Q: How does a small protein grip a mostly helical surface where aromatic and aliphatic side chains lie beside charged ones? It has to cover the greasy parts without stranding the charges away from water. The target is an ECF-subfamily RNA polymerase sigma-70 factor from Nocardioidaceae, possibly one domain of it, and the binder is a 79-residue minibinder.

Target: MSTANLSDPDLRRLLVRAATGDVEAFLDFYDATCAVTWRLELCRHGHADRAKDAVTRRYVGAWLHAAAQARSGLSARAWLLSLSPDLMPPLAWDDVARVGA

Starting binder: MKKMTKEQQKALDVGLDYMEKKYPGLKKRFEKRLKKLKNEPLALKILVYIVFYYAAEALKEMGELDGKEEVVEDYFNGL

Predicted starting complex, target first:
């Protein structure tokens, strides 16, 4: 089970689909990117439970902000790594996640 | 999957209903994946957190969010 070789255009396409509510596209994006994300957070935190929390928050951010990747000027992988909400998203996060707001 | 309190279950139901309002068909897709991810606890945690985010958004729109943020955070801190 690995989609680690997906090209950047493929990853960006998954995020576009995820932004429309496509859970399968989002989970495909997770599968393709989670190995690197997990290793980064484990290295940063040094503890599996904290790394799990950090990975969780990053992917929630990716789901909520998936439409923003296209505007970021970053590859999908670099964009994912740029998302680092350290806390539970505040209630105002819905404004950030809604591109037309 | 961790056993939820009654209050957390109500919050989950609120979130799923709000998601369905925003994206017709999304509630069933999330419910289906939540059941299928029993062997993928991190992916499951991510999806549950997303549902709780929408619960908070729904309660914010109704002006009834006070106190519910702790219920959601307590669940995630227990995962």
């Amino acid at each position: 089970m690995s989609t680690a070789n997906l090209s950047d255009p493929d990853l960006r396409r998954l995020l576009v689909r995820a932004a429309t509510g496509d859970v399968e596209a989002f989970l495909d994006f997770y599968d393709a990117t989670c190995a690197v994300t997990w290793r980064l957070e484990l290295c940063r935190h040094g503890h599996a439970d904290r790394a799990k929390d950090a990975v969780t928050r990053r992917y929630v951010g990716a789901w909520l902000h998936a439409a923003a990747q296209a505007r970021s000027g970053l590859s999908a992988r670099a964009w994912l790594l740029s998302l680092s909400p350290d806390l539970m998203p505040p209630l105002a996060w819905d404004d950030v996640a809604r591109v037309g707001a | 999957m961790k056993k939820m309190t009654k209050e957390q279950q109500k919050a989950l139901d609120v979130g799923l209903d709000y998601m369905e309002k925003k994206y017709p068909g999304l509630k069933k897709r999330f419910e289906k994946r939540l059941k299928k991810l029993k062997n993928e606890p991190l992916a499951l945690k991510i999806l549950v957190y997303i549902v709780f985010y929408y619960a908070a958004e729904a309660l914010k729109e109704m002006g009834e969010l006070d106190g519910k943020e702790e219920v959601v955070e307590d669940y995630f801190n227990g995962l």

A: The starting binder meets that surface mainly through its second and third helices. Every structure and binding effect described here is computed, not measured.

Q: The first trial puts valine in place of Ile50 and aspartate in place of Glu57, both in the binder's third helix. What happens?

A: Ile50 rests against the target's Phe26, Val60 and Trp63, while Glu57 has no lasting partner. The variant ranks far lower, and the model cannot place it reliably. Valine may leave a hydrophobic gap, though this trial does not separate the mutations.

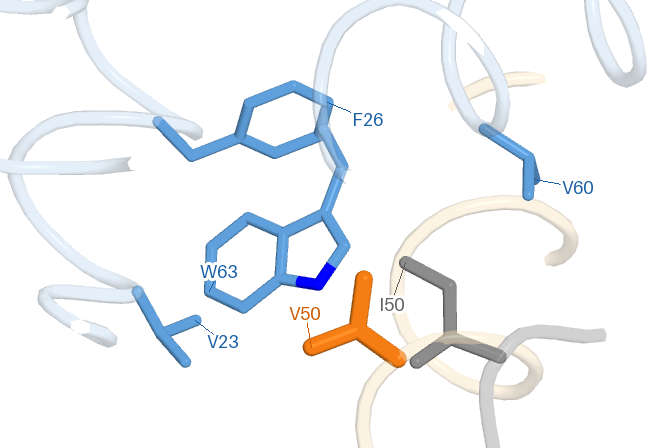
Valine in place of Ile50, with the old side chain gray, the new one orange, and target Val23, Phe26, Val60 and Trp63 blue. Here and below, any dashes link polar atoms that lie close in one sampled model; the text goes by what most predictions agree on, which may be fewer bonds.

Q: What about glutamate in place of Tyr53, on the same helix?

A: The tyrosine lies against target Leu64. Predicted affinity decreases sharply, and no dependable binding arrangement emerges. A carboxylate is probably a poor substitute for a ring beside leucine.

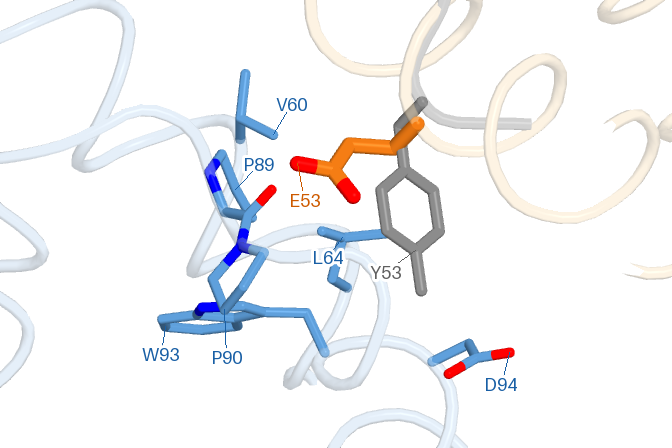
Glutamate in place of Tyr53, overlaid on the earlier pose near target Val60, Leu64 and Trp93.

Q: And tryptophan in place of Ile46?

A: This third-helix isoleucine sits among the target's Phe26, Tyr30, Thr56 and Tyr59. The mutation is predicted to impair binding severely. The binder's placement becomes uncertain, plausibly because the indole is too large for that space.

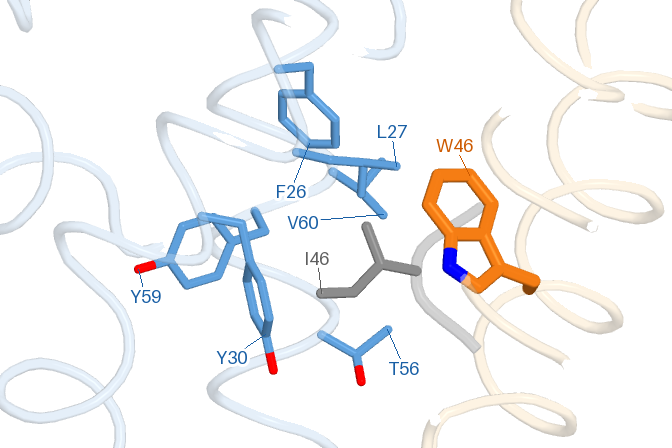
Tryptophan in place of Ile46, overlaid on the earlier pose among target Phe26, Tyr30, Thr56 and Tyr59.

Q: How does phenylalanine in place of Leu47 fare, together with proline in place of Glu73?

A: Leu47, in the third helix, touches target Phe26 and Leu27; Glu73, in the fourth, makes no regular contact. The rank is essentially unchanged. The binder shifts and phenylalanine also reaches target Val23, while proline stays unengaged. Neither mutation is kept.

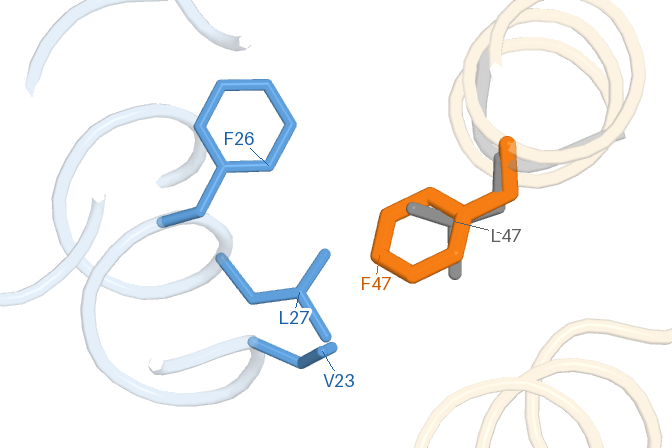
Phenylalanine in place of Leu47, beside target Val23, Phe26 and Leu27.

Q: What does asparagine in place of Tyr53 do?

A: It replaces the ring that meets target Leu64. By the model, this variant is far less likely to bind, and it has no reliable placement. Since a neutral amide fares like glutamate, losing the aromatic surface is a likelier cause than charge alone.

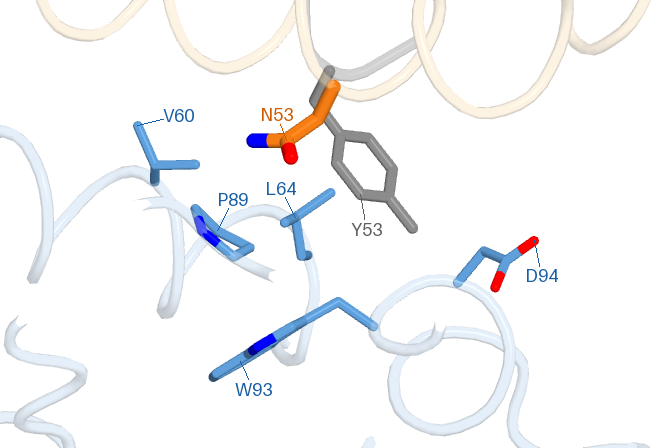
Asparagine in place of Tyr53, overlaid on the earlier pose near target Val60, Leu64 and Trp93.

Q: Next door, what about valine in place of Tyr54?

A: Tyr54 hydrogen-bonds to target Trp63. The predicted effect is strongly negative, leaving the bound arrangement unresolved. Valine has neither the reach nor the hydroxyl of tyrosine, and either loss could matter.

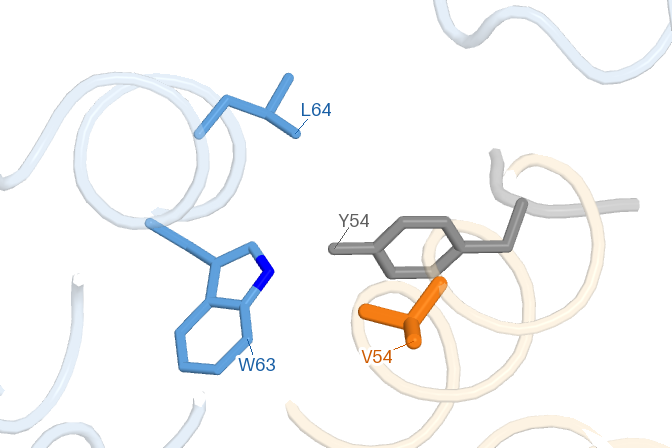
Valine in place of Tyr54, near target Trp63 and Leu64.

Q: What follows from arginine in place of Lys45?

A: This third-helix lysine forms a salt bridge with target Asp53 and touches Thr56. Predicted affinity increases, making this variant the current lead. Arginine keeps the bridge, lies against target Lys52 and hydrogen-bonds to Thr56, while a shift brings binder Ala56 onto target Leu91. Its broad guanidinium group probably helps by serving neighbouring polar partners at once.

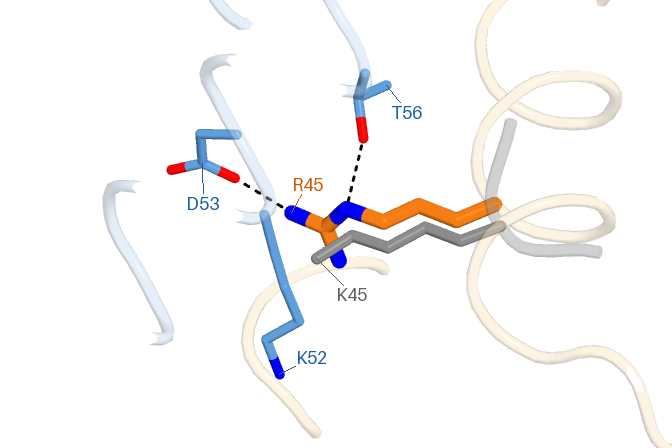
Arginine in place of Lys45, with target Lys52, Asp53 and Thr56.

Q: On that lead, how does valine in place of Glu69 compare?

A: Glu69, in the fourth helix, has no consistent target partner here. The variant ranks about level and is set aside. Valine finds no partner either; the binder moves, its Ala56 leaving target Leu91 and its Glu40 approaching the like-charged target Asp31.

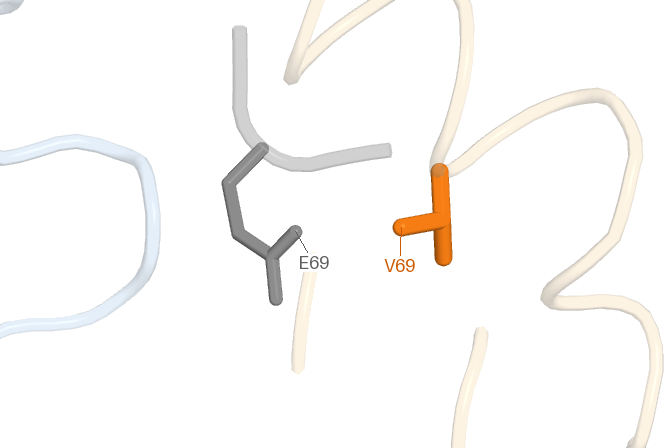
Valine in place of Glu69, with the old binder overlaid on the new pose and no target residue close enough to draw.

Q: And isoleucine in place of Leu26, in the second helix?

A: Leu26 touches target Gly21 and Trp63. The mutation is predicted to improve binding and is carried forward. Isoleucine keeps both partners, and the binder repositions so that its Tyr23 reaches Gly21, while contacts with target Leu91 and Val99 lapse. The different branching may fit better, but the contacts do not clearly explain the gain.

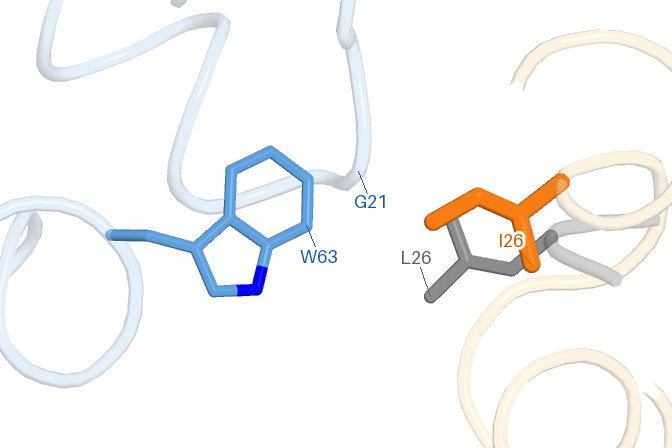
Isoleucine in place of Leu26, beside target Gly21 and Trp63.

Q: What about phenylalanine in place of Ile46 with aspartate in place of Tyr49?

A: Ile46 occupies its largely aromatic niche. Tyr49, a helical turn away, now spans target Thr56, Val60, Met88, Leu91 and Trp93, hydrogen-bonding to the last. The pair ranks far lower. Phenylalanine keeps isoleucine's partners and adds target Leu27, but aspartate only grazes Thr56 and Val60, and in the shifted binder Arg45 loses its hydrogen bond. Lost tyrosine coverage, crowding by phenylalanine, or both could be responsible.

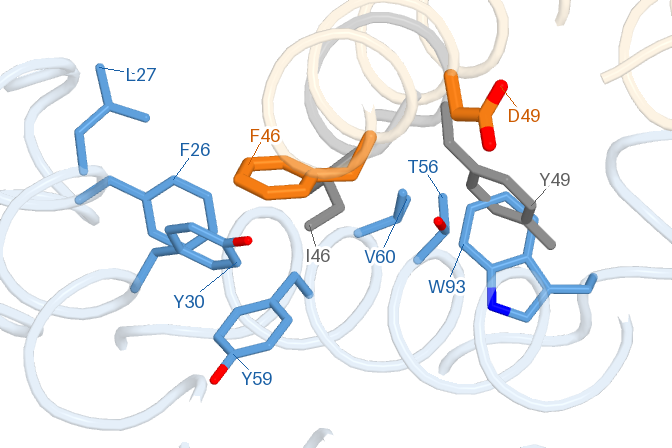
Phenylalanine in place of Ile46 and aspartate in place of Tyr49, with target Phe26, Tyr30, Thr56, Val60 and Trp93.

Q: How does tyrosine in place of Leu42 do?

A: Leu42, early in the third helix, contacts target Val55. Predicted affinity holds about steady, so leucine stays. Tyrosine meets target Trp38 and Lys52 instead, while some contacts with target Trp93 disappear, perhaps an even trade.

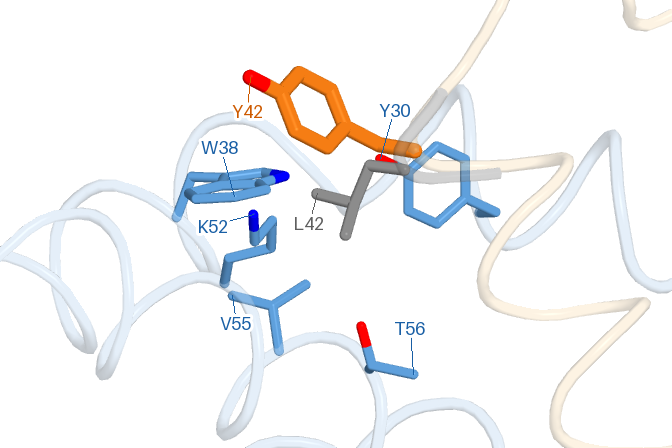
Tyrosine in place of Leu42, near target Trp38, Lys52 and Val55.

Q: And methionine in place of Glu73?

A: In the current lead, Glu73 lies against target Trp93 and Val96. The predicted effect is neutral, and the lead stands. Methionine makes no persistent contact, and binder Tyr49 loses its hydrogen bond to Trp93, suggesting that these interactions contribute little.

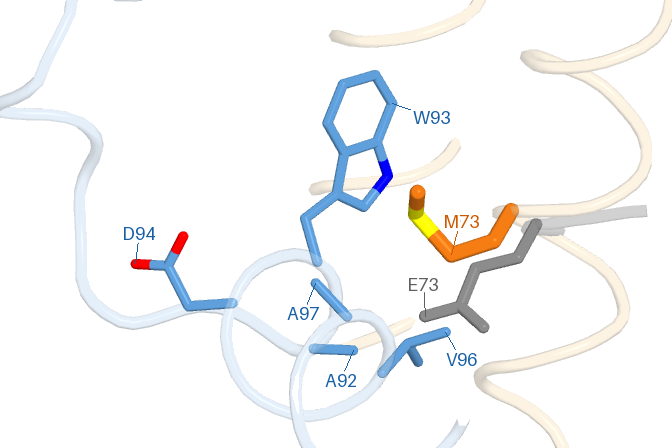
Methionine in place of Glu73, near target Ala92, Trp93 and Val96.

Q: What about methionine in place of Val72, beside it?

A: Val72 touches target Trp93. This variant ranks higher and becomes the current lead. Yet methionine has no stable target partner, binder Tyr49 loses its hydrogen bond to Trp93, and binder Tyr53 leaves target Leu91. The contacts do not account for this result.

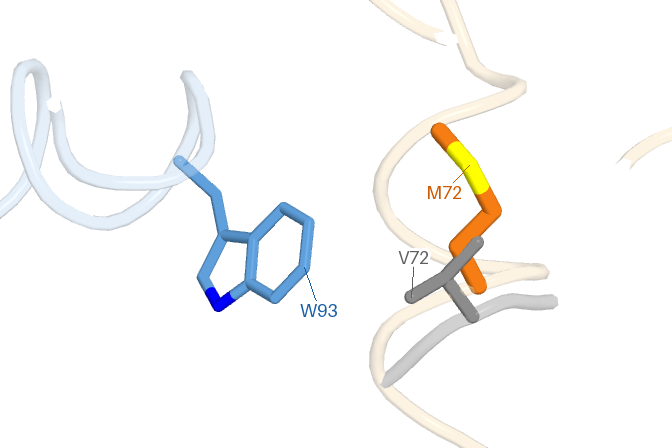
Methionine in place of Val72, near target Trp93.

Q: In the first helix, what does alanine in place of Met19 do?

A: Met19 only brushes target Trp63. Predicted affinity decreases steeply. Alanine has no lasting contact, but so small a loss hardly explains the drop. Methionine may also support the binder's own fold beside Trp63.

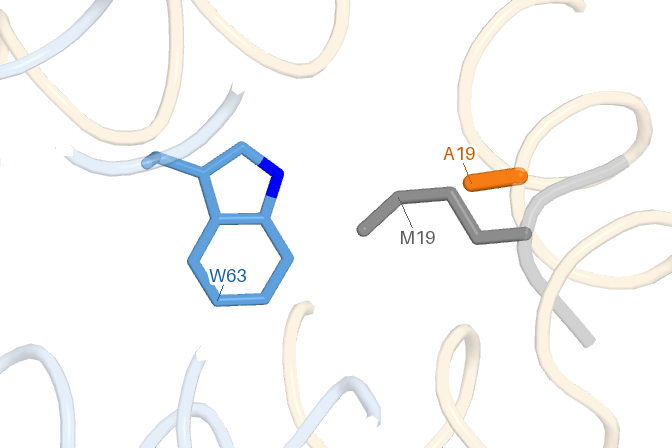
Alanine in place of Met19, near target Trp63.

Q: What happens with isoleucine in place of Phe30 and asparagine in place of Arg33?

A: Both sit in the second helix. Phe30 touches target Val23 and Trp63; Arg33 lies along target Leu27 and Glu24, forming a salt bridge with the latter. By the model, the variant is more likely to bind, and both mutations are kept.

Ile30 retains Val23, while Asn33 touches Val23 and Leu27 and hydrogen-bonds to Glu24. Binder Met19 settles onto target Trp63, binder Ile26 reaches Val23, and binder Arg29 gains a salt bridge with target Asp22, although binder Leu47 leaves target Phe26 and Leu27. Smaller side chains may let this helix seat better, but neither mutation can take the credit alone.

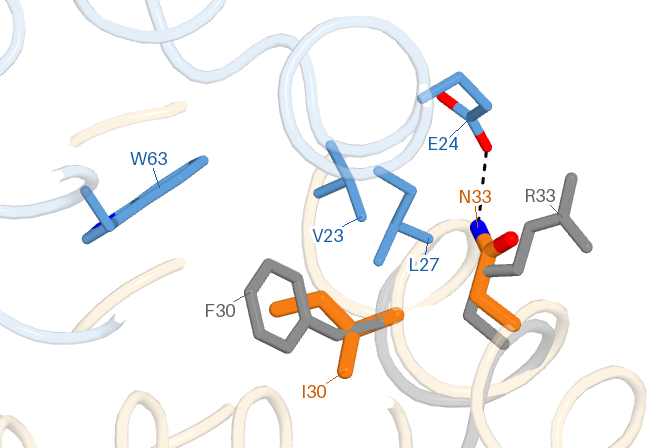
Asparagine in place of Arg33 and isoleucine in place of Phe30, with target Val23, Glu24, Leu27 and Trp63.

Q: How about serine in place of the binder's Tyr23?

A: This loop tyrosine covers target Thr20 and Gly21. Predicted binding scarcely changes, and tyrosine stays. Serine only skims those residues, and binder Met19 slips off target Trp63, so the ring seems dispensable here.

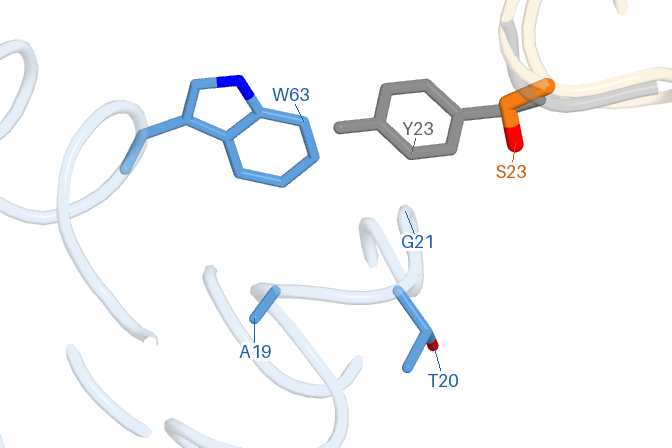
Serine in place of Tyr23, near target Thr20, Gly21 and Trp63.

Q: And phenylalanine in place of Arg29?

A: From the second helix, Arg29 now forms salt bridges with target Asp22 and Glu24. The mutation is predicted to impair binding greatly. Phenylalanine makes only glancing contact with target Val23, and binder Asn33 loses its hydrogen bond; binder Met19 and Ile50 also part from target Trp63 and Phe26, respectively. An uncharged ring presumably cannot satisfy this acidic patch.

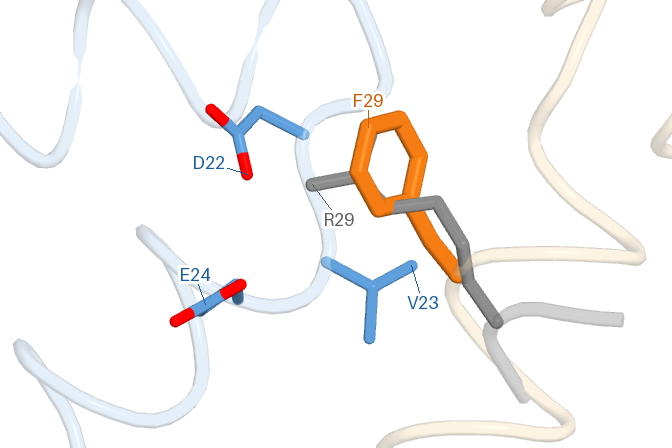
Phenylalanine in place of Arg29, with target Asp22, Val23 and Glu24.

Q: What does valine in place of Glu57 do?

A: Glu57 still has no regular target partner. The variant ranks much the same and is not adopted. Valine is also unengaged; binder Tyr49 gains a hydrogen bond to the backbone of target Pro90, while binder Tyr54 loses its bond to target Trp63. This tolerance points toward the Ile50 mutation as the problem in the first trial, without proving it.

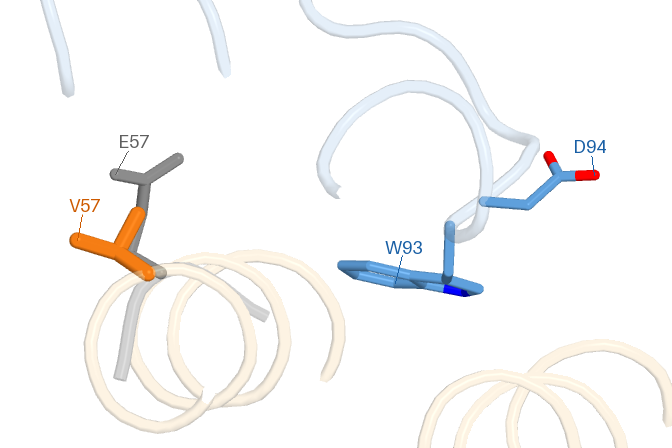
Valine in place of Glu57, near target Trp93 and Asp94.

Q: Which design ranks highest overall?

A: The one with isoleucine in place of Leu26 and of Phe30, asparagine in place of Arg33, arginine in place of Lys45 and methionine in place of Val72. It ranks far higher than the start, and its interface is predicted with confidence.

Final binder: MKKMTKEQQKALDVGLDYMEKKYPGIKKRIEKNLKKLKNEPLALRILVYIVFYYAAEALKEMGELDGKEEVMEDYFNGL

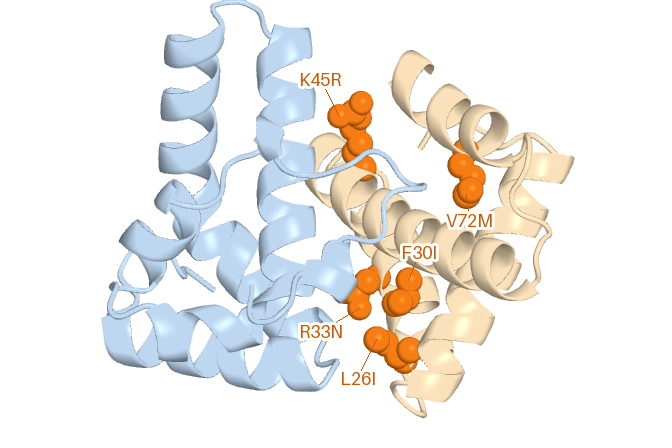
The whole final complex, with the target pale blue, the binder pale orange and the side chains that differ from the start as orange spheres.

Q: What does this target want from a binder?

A: The predictions favor a closely fitted hydrophobic centre on the binder's third helix: Ile46 and Ile50 against the target surface around Phe26, Tyr59 and Trp63, with tyrosines at 49, 53 and 54 covering target Val60, Leu64 and their neighbours. The evidence is most direct at 46, 53 and 54, since 49 and 50 change only in paired mutations.

Around that centre, they favor arginines facing acidic residues, binder Arg45 at target Asp53 and binder Arg29 at target Asp22 and Glu24. They also favor the binder's Ile26, its Ile30 and Asn33 as a pair, and methionines at 19 and 72, whose benefit the contacts explain poorly. Binder positions 23, 42, 47, 57, 69 and 73 tolerate the replacements that rank level with the lead, but gain nothing from them.

The predictions argue against tryptophan at 46, small polar residues at 53, much shorter side chains at 19 or 54, and trading the positive charge at 29 for an aromatic ring.